Nanobody design against a Gluconobacter histidine kinase domain protein

The starting design was a 114-residue nanobody (VHH) that could not be placed on its target with any confidence. The target was a Gluconobacter protein annotated as containing a signal transduction histidine kinase dimerisation/phosphoacceptor domain, and the sequence used may be just one domain of it.

Target sequence: MLHPQELKDMSQDPALPPSSTDDSKAFRHDLRNALSPAMLCADILTSHSDESVRKHAGTIVEALEKALRLLKKPTSSQ

Starting nanobody: QVQLVESGGGLVQAGGSLRLSCAASGSISDFLYRGWYRQAPGKQRELVAAIANSGKELYADSVKGRFTLSRDNAKNTVYLQMNSLKPEDTAVYYCNVFSDDYYWGQGTQVTVSS

Computed backbone of the complex, before any changes:
Amino acid sequence: MLHPQELKDMSQDPALPPSSTDDSKAFRHDLRNALSPAMLCADILTSHSDESVRKHAGTIVEALEKALRLLKKPTSSQ
Amino acid sequence: QVQLVESGGGLVQAGGSLRLSCAASGSISDFLYRGWYRQAPGKQRELVAAIANSGKELYADSVKGRFTLSRDNAKNTVYLQMNSLKPEDTAVYYCNVFSDDYYWGQGTQVTVSS
């Protein structure tokens, strides 16, 4: 008697899981990690020998710091 | 919460070497990178060297080739090996951990005499 196991495999619905809150935490974590190399490079450039480069790097650092702080706090839908 | 303790600073002649250590206590699982900054009198604090969670290392051009980061994750410790020291390396060296903000140690003085 050969009953294909494929019928049960095709009936596997994806289990539902994480809530939108869990997806938001995973997204924020991934985005923070993606921004980390940019932050490091900008931090290094704040000590560049060219004054114009230091100034622009400082602006980038400030913007990234703000973004990272926003990503730490959970967003309210209200 | 993270607490950072630096050690290994001191007085050294030009051309000499020092090894700085930074032991961290507490959780570091959400930190993006950790490293070393320095501040000389009258100057802004500048990043010297850092290591990201991925293991990638970045160095300021002024120290590249002379300074080397390493880490011991079991001890939650990052090291900065400073070779071929120059008088312009004289500064207070701060260990840091970065996440959404900077966390600082107390600083350790490095003085390089000519």

Every structure and effect described here was computed, and none was measured. Residues are numbered sequentially along each chain, not by an antibody scheme. All mutations were in the binder, and each candidate was made from and compared with the reference, the best design up to that point.

1. With D30R/L32Y introduced, the binder was predicted to bind about as before. CDR1 traded an acid for a base and a leucine for an aromatic ring, yet its placement stayed uncertain. The starting design remained the reference.

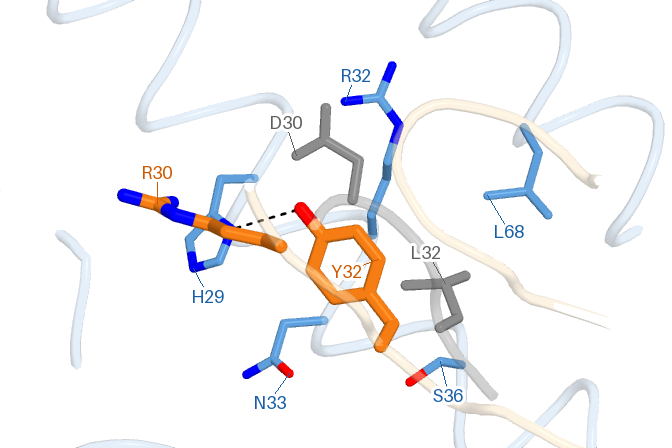
D30R/L32Y near target H29, R32, N33, S36 and L68, with old side chains in gray, new ones in orange and target residues in blue. Here and below, any dashes link polar atoms that lie close in one sampled model; some don't hold up in repeat predictions, and the text doesn't count them.

2. For L58N/Y102I, the model expected binding to fall. CDR2 position 58 became polar and CDR3 position 102 lost its ring and hydroxyl. No reliable contacts were available to explain the loss, and the pair was dropped.

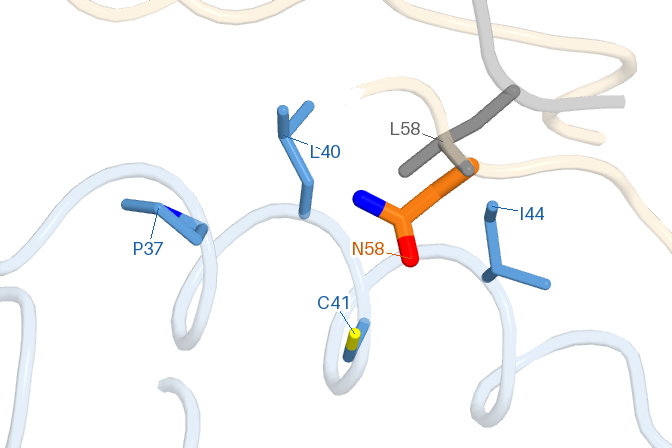
L58N beside target P37, L40, C41 and I44.

3. As a result of L32E/F98T, predicted affinity decreased. Hydrophobic side chains in CDR1 and CDR3 became charged or polar, which may have left less surface to bury, though no dependable pose supported that reading. Neither was kept.

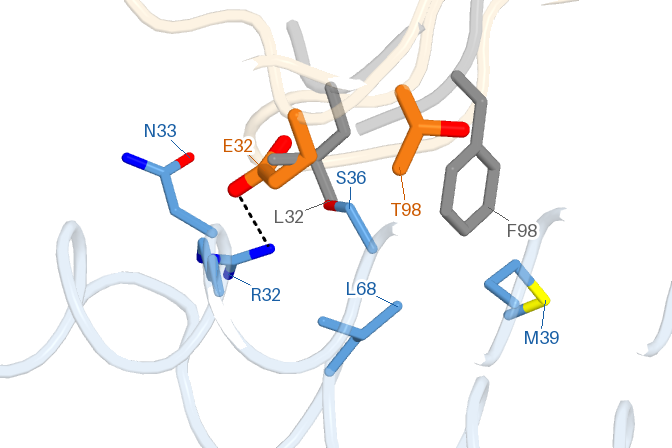
L32E/F98T with target R32, N33, S36, M39 and L68.

4. With Y33V/Y59W in place, the modelled binder underperformed the reference and was set aside. A CDR1 tyrosine shrank to valine while a CDR2 tyrosine grew to tryptophan. The complex was too uncertain to show which mattered.

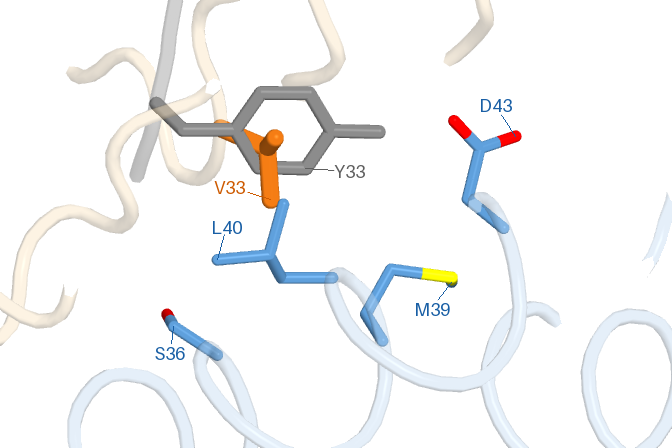
Y33V near target S36, M39, L40 and D43.

5. Once D100E/Y102F was introduced, the binder was predicted to bind more loosely. Both CDR3 changes were conservative, lengthening an acid and removing a hydroxyl. Their cost could not be traced to contacts, and the reference stood.

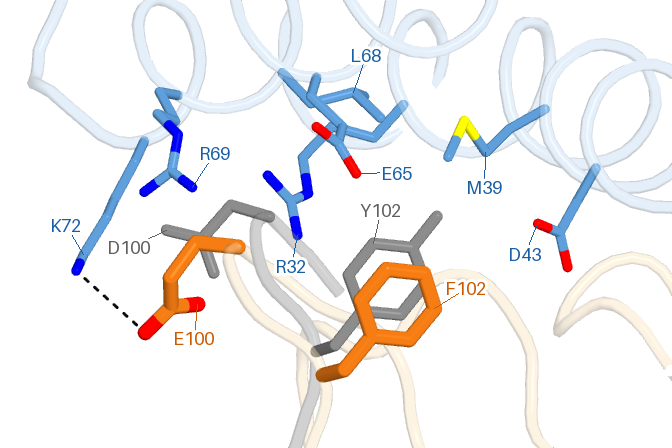
D100E/Y102F among target R32, M39, D43, E65, L68, R69 and K72.

6. For L32K/D100E, binding was expected to fall. A flexible positive side chain replaced the CDR1 leucine, again without a settled pose. D100E had now appeared in two rejected candidates, but its partner could have been responsible each time.

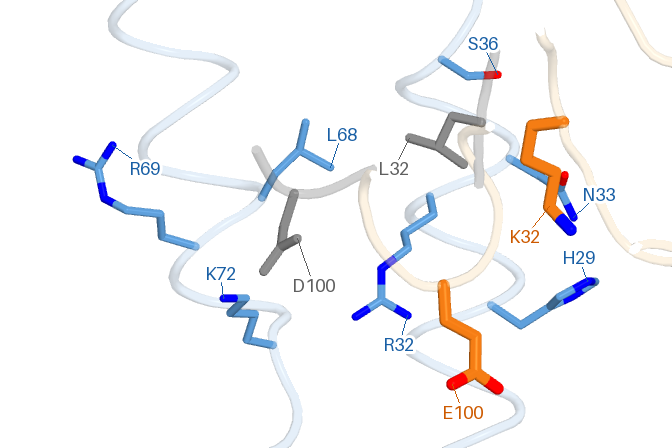
L32K/D100E among target H29, R32, N33, S36, L68, R69 and K72.

7. After D100T/Y102R, computed affinity held roughly steady. Removing an acid and adding an arginine made CDR3 more positive without establishing where it sat, and the reference was unchanged.

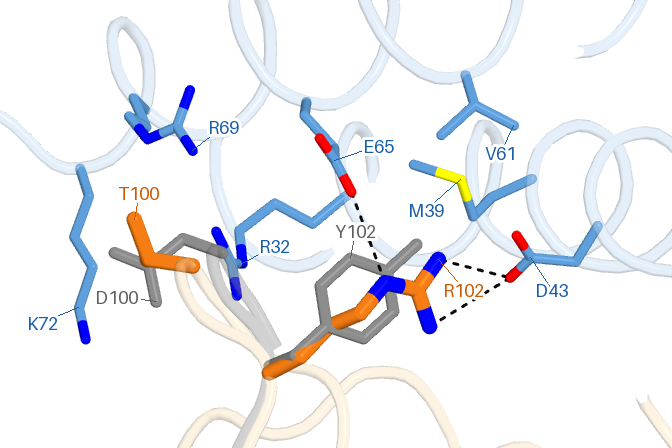
D100T/Y102R with target R32, M39, D43, V61, E65, R69 and K72.

8. With L32Q/Y102R in place, the binder appeared in the model to match the reference. The CDR3 arginine was again tolerated, this time alongside a neutral amide in CDR1. The binding mode remained unresolved, and neither mutation was carried forward.

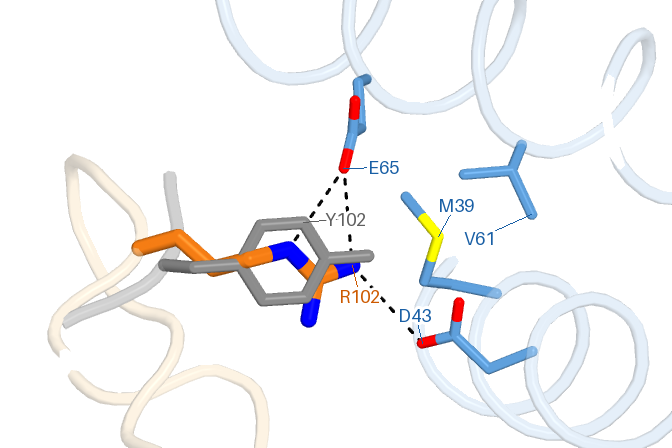
Y102R near target M39, D43, V61 and E65.

9. Once Y33F/A50I was made, the binder was predicted to hold the target more loosely. Position 33 lost its hydroxyl and CDR2 position 50 gained a branched side chain. A lost hydrogen bond or crowding was conceivable, but no trustworthy structure showed either, and both mutations were discarded.

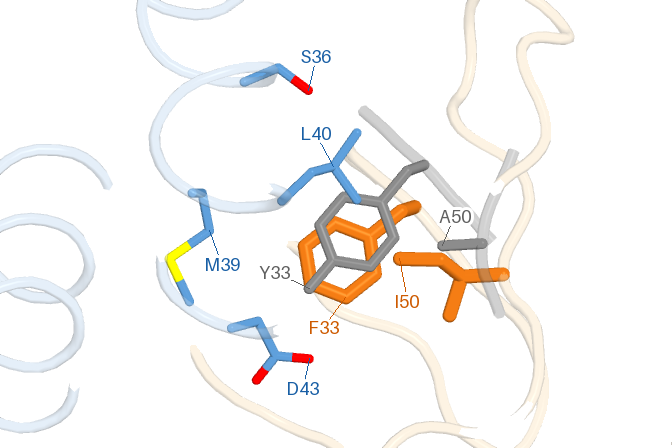
Y33F/A50I beside target S36, M39, L40 and D43.

10. For D100T alone, the model expected binding to fall, and it was not kept. Since the same mutation had been neutral together with Y102R in candidate 7, the arginine may have offset its cost there. The geometry was too uncertain to say how.

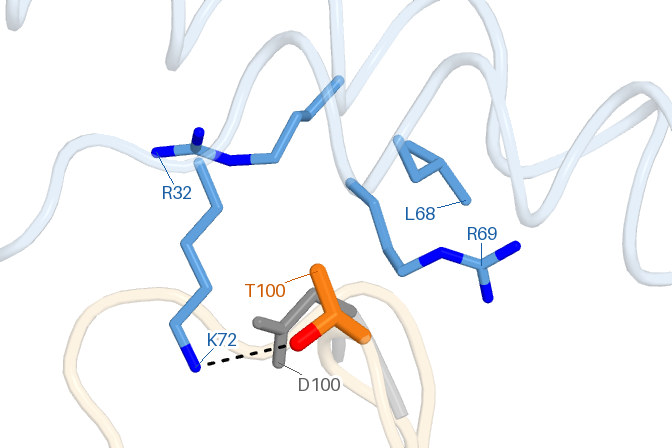
D100T near target R32, L68, R69 and K72.

11. Following S99T/Y102H, predicted affinity stayed about level. An extra methyl group and a smaller, more polar ring in CDR3 still gave no well-defined complex, so the starting design continued as the reference.

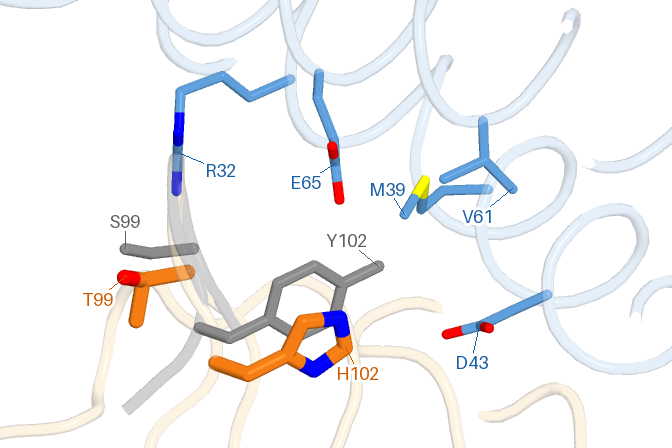
S99T/Y102H with target R32, M39, D43, V61 and E65.

12. With L58M/S99E in place, the binder was predicted to outbind the reference, and it became the new one. It also took up a credible pose. Binder M58 lay against target L40, C41 and I44, a hydrophobic helical patch to which a flexible methionine could plausibly mould itself. Binder E99 made a backbone hydrogen bond to target R32, which did not in itself show a need for an acid. The mutations arrived together, so neither could be credited alone.

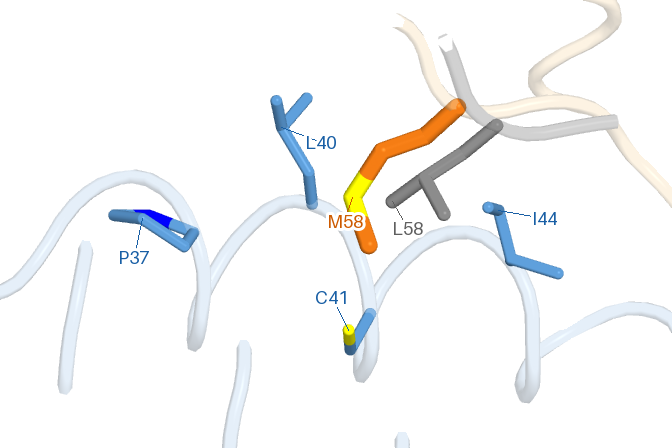
L58M beside target P37, L40, C41 and I44.

13. Once D30L/E99W was introduced, modelled binding was looser and the pose became uncertain again. In the reference, binder D30 hydrogen-bonded to target H29 and formed salt bridges with target R32 and K72, while binder E99 had its backbone bond to target R32. Replacing both acids with hydrophobic residues probably suited this basic patch poorly. The pair was dropped.

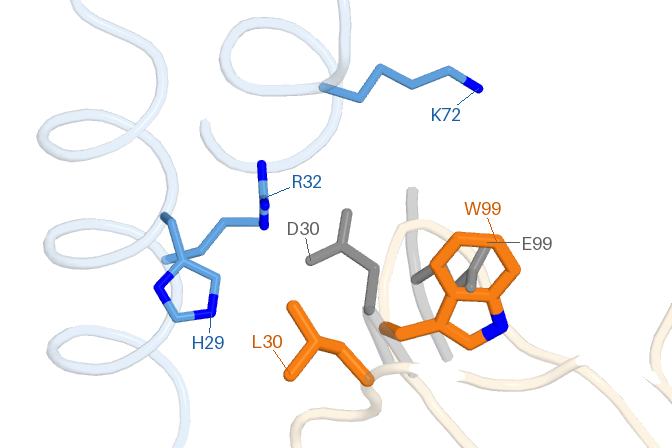
D30L/E99W near target H29, R32 and K72.

14. For D30L/D100E, the model expected binding to fall. Leucine could not keep the salt bridges of binder D30, and binder D100, which had rested against target K72, was lengthened. The candidate lacked a reliable placement and was rejected. A second loss with D30L suggested that this acid mattered, although D100E had also featured in earlier losses.

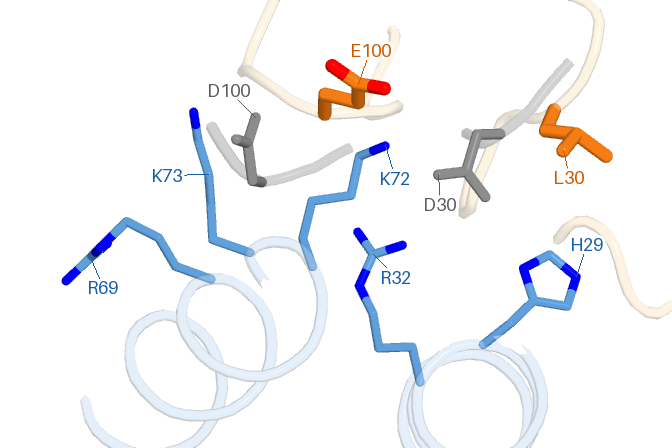
D30L/D100E overlaid on the earlier design's pose, with target H29, R32, R69, K72 and K73.

15. As a result of Y33F/F98I, computed affinity decreased, and the reference stood. Binder Y33 had lain against target M39 and L40, and binder F98 against target M39 and L68. Both replacements were hydrophobic, yet the binder no longer settled convincingly, so hydrophobicity alone seemed insufficient at these positions.

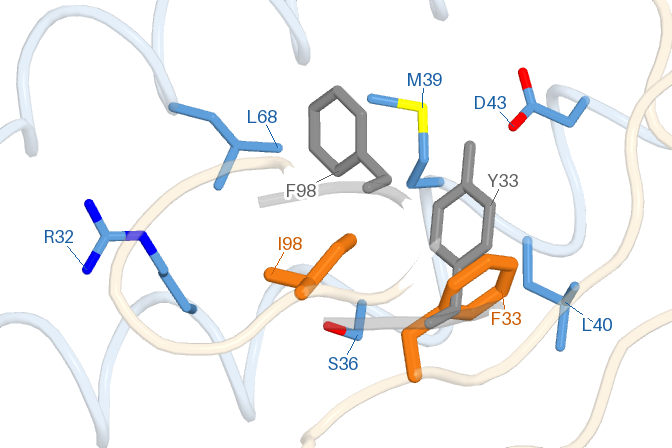
Y33F/F98I among target R32, S36, M39, L40, D43 and L68.

16. With F98R in place, the binder was predicted to outbind the reference by a wide margin, and replaced it. The phenylalanine had touched target M39 and L68. The arginine kept the M39 contact and added salt bridges to target D43 and E65, probably because its long stem could cover the methionine while its charged tip reached the nearby acids. The surroundings adjusted too: binder L32 met target M39, and binder Y33 gained contact and a hydrogen bond with target D43. Hydrogen bonds were lost from binder Y37, E99 and Y102 to target D43, R32 and E65, respectively, but the gains apparently outweighed them.

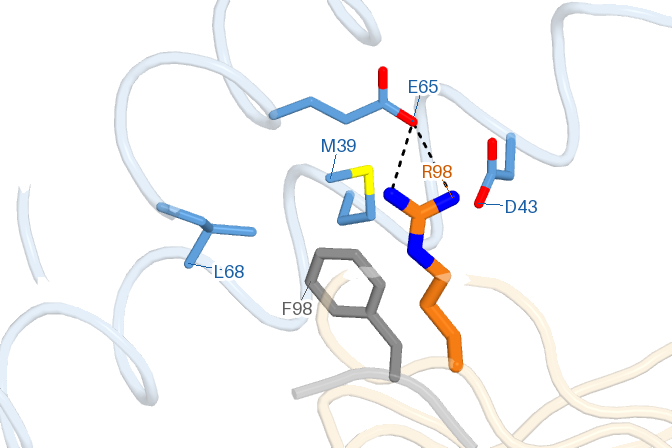
F98R with target M39, D43, E65 and L68.

17. Once Y102R was added, the binder was predicted to bind as before. Binder Y102 had been leaning on target D43 and hydrogen-bonding to it, and the arginine formed a salt bridge there instead. Binder E99 also gained a salt bridge to target K72, and binder D100 a contact with target R69. With binder R98 already paired to that aspartate, another positive charge may have had little to add. The tyrosine was retained.

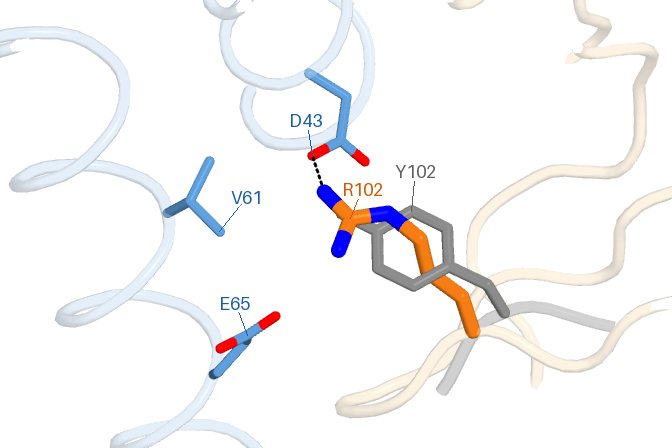
Y102R near target D43, V61 and E65.

18. For A50G/D100V, the model expected binding to rise, and both mutations entered the reference. Binder D100 had touched target K72 and formed a salt bridge with it, whereas valine sat against target L68 and R69. Burying it beside the leucine and the arginine's stem may have been worth more than the ion pair. At binder position 50, glycine only grazed target L40, which alanine had contacted more fully. That could have eased the fit, but the two effects were not separated.

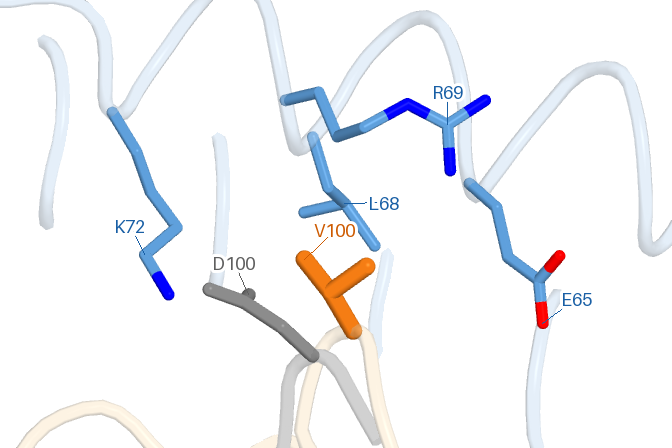
D100V beside target E65, L68, R69 and K72.

19. As a result of G50S/M58L, predicted affinity decreased sharply, and the pair was rejected. Serine restored fuller contact with target L40. Binder M58 had spanned target P37, L40 and C41, while leucine reached target L40 and I44, and binder framework residue L47 lost contact with target D43. The branched leucine may have fitted this patch less well than methionine, or the serine hydroxyl may have been awkward against a hydrophobic surface.

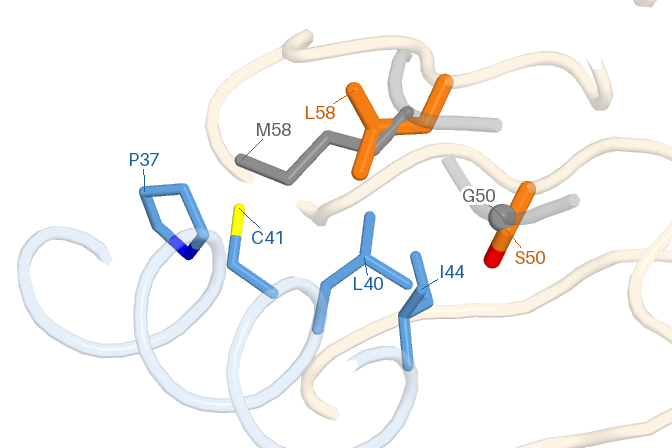
G50S/M58L with target P37, L40, C41 and I44.

The best design overall was candidate 18, carrying A50G/L58M/F98R/S99E/D100V. It was predicted to bind far better than the starting design, through a confidently modelled interface.

Final sequence: QVQLVESGGGLVQAGGSLRLSCAASGSISDFLYRGWYRQAPGKQRELVAGIANSGKEMYADSVKGRFTLSRDNAKNTVYLQMNSLKPEDTAVYYCNVREVDYYWGQGTQVTVSS

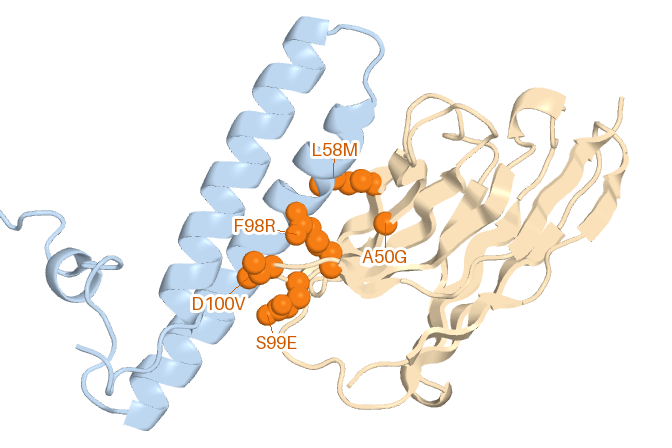
The whole final complex, with the target in pale blue, the binder in pale orange and side chains that differ from the start as orange spheres.

The predictions favored a binder that covered the target's hydrophobic helical surface and paired with the charges around it. The clearest preference was for arginine at binder position 98, lying across target M39 and bridging to target D43 and E65. Binder tyrosines 33 and 102 also hydrogen-bonded to target D43, and binder acids D30 and E99 met target R32 and K72, respectively.

For nonpolar cover, the favored design set methionine at position 58 against target P37, L40 and C41, valine at 100 against target L68 and R69, and glycine at 50 beside target L40, though each arrived with another mutation. Binder L32 and Y33 covered target M39, and binder L47 lay along target D43 and I44. In CDR2, A52 touched target S36 and N53 hydrogen-bonded to target N33.

The predictions disfavored combinations that replaced the binder's acid at 30 with leucine, removed its tyrosine at 33, enlarged position 50, put threonine or isoleucine at 98, or returned position 58 to leucine. Extra positive charge at 102 brought no predicted gain once arginine occupied 98.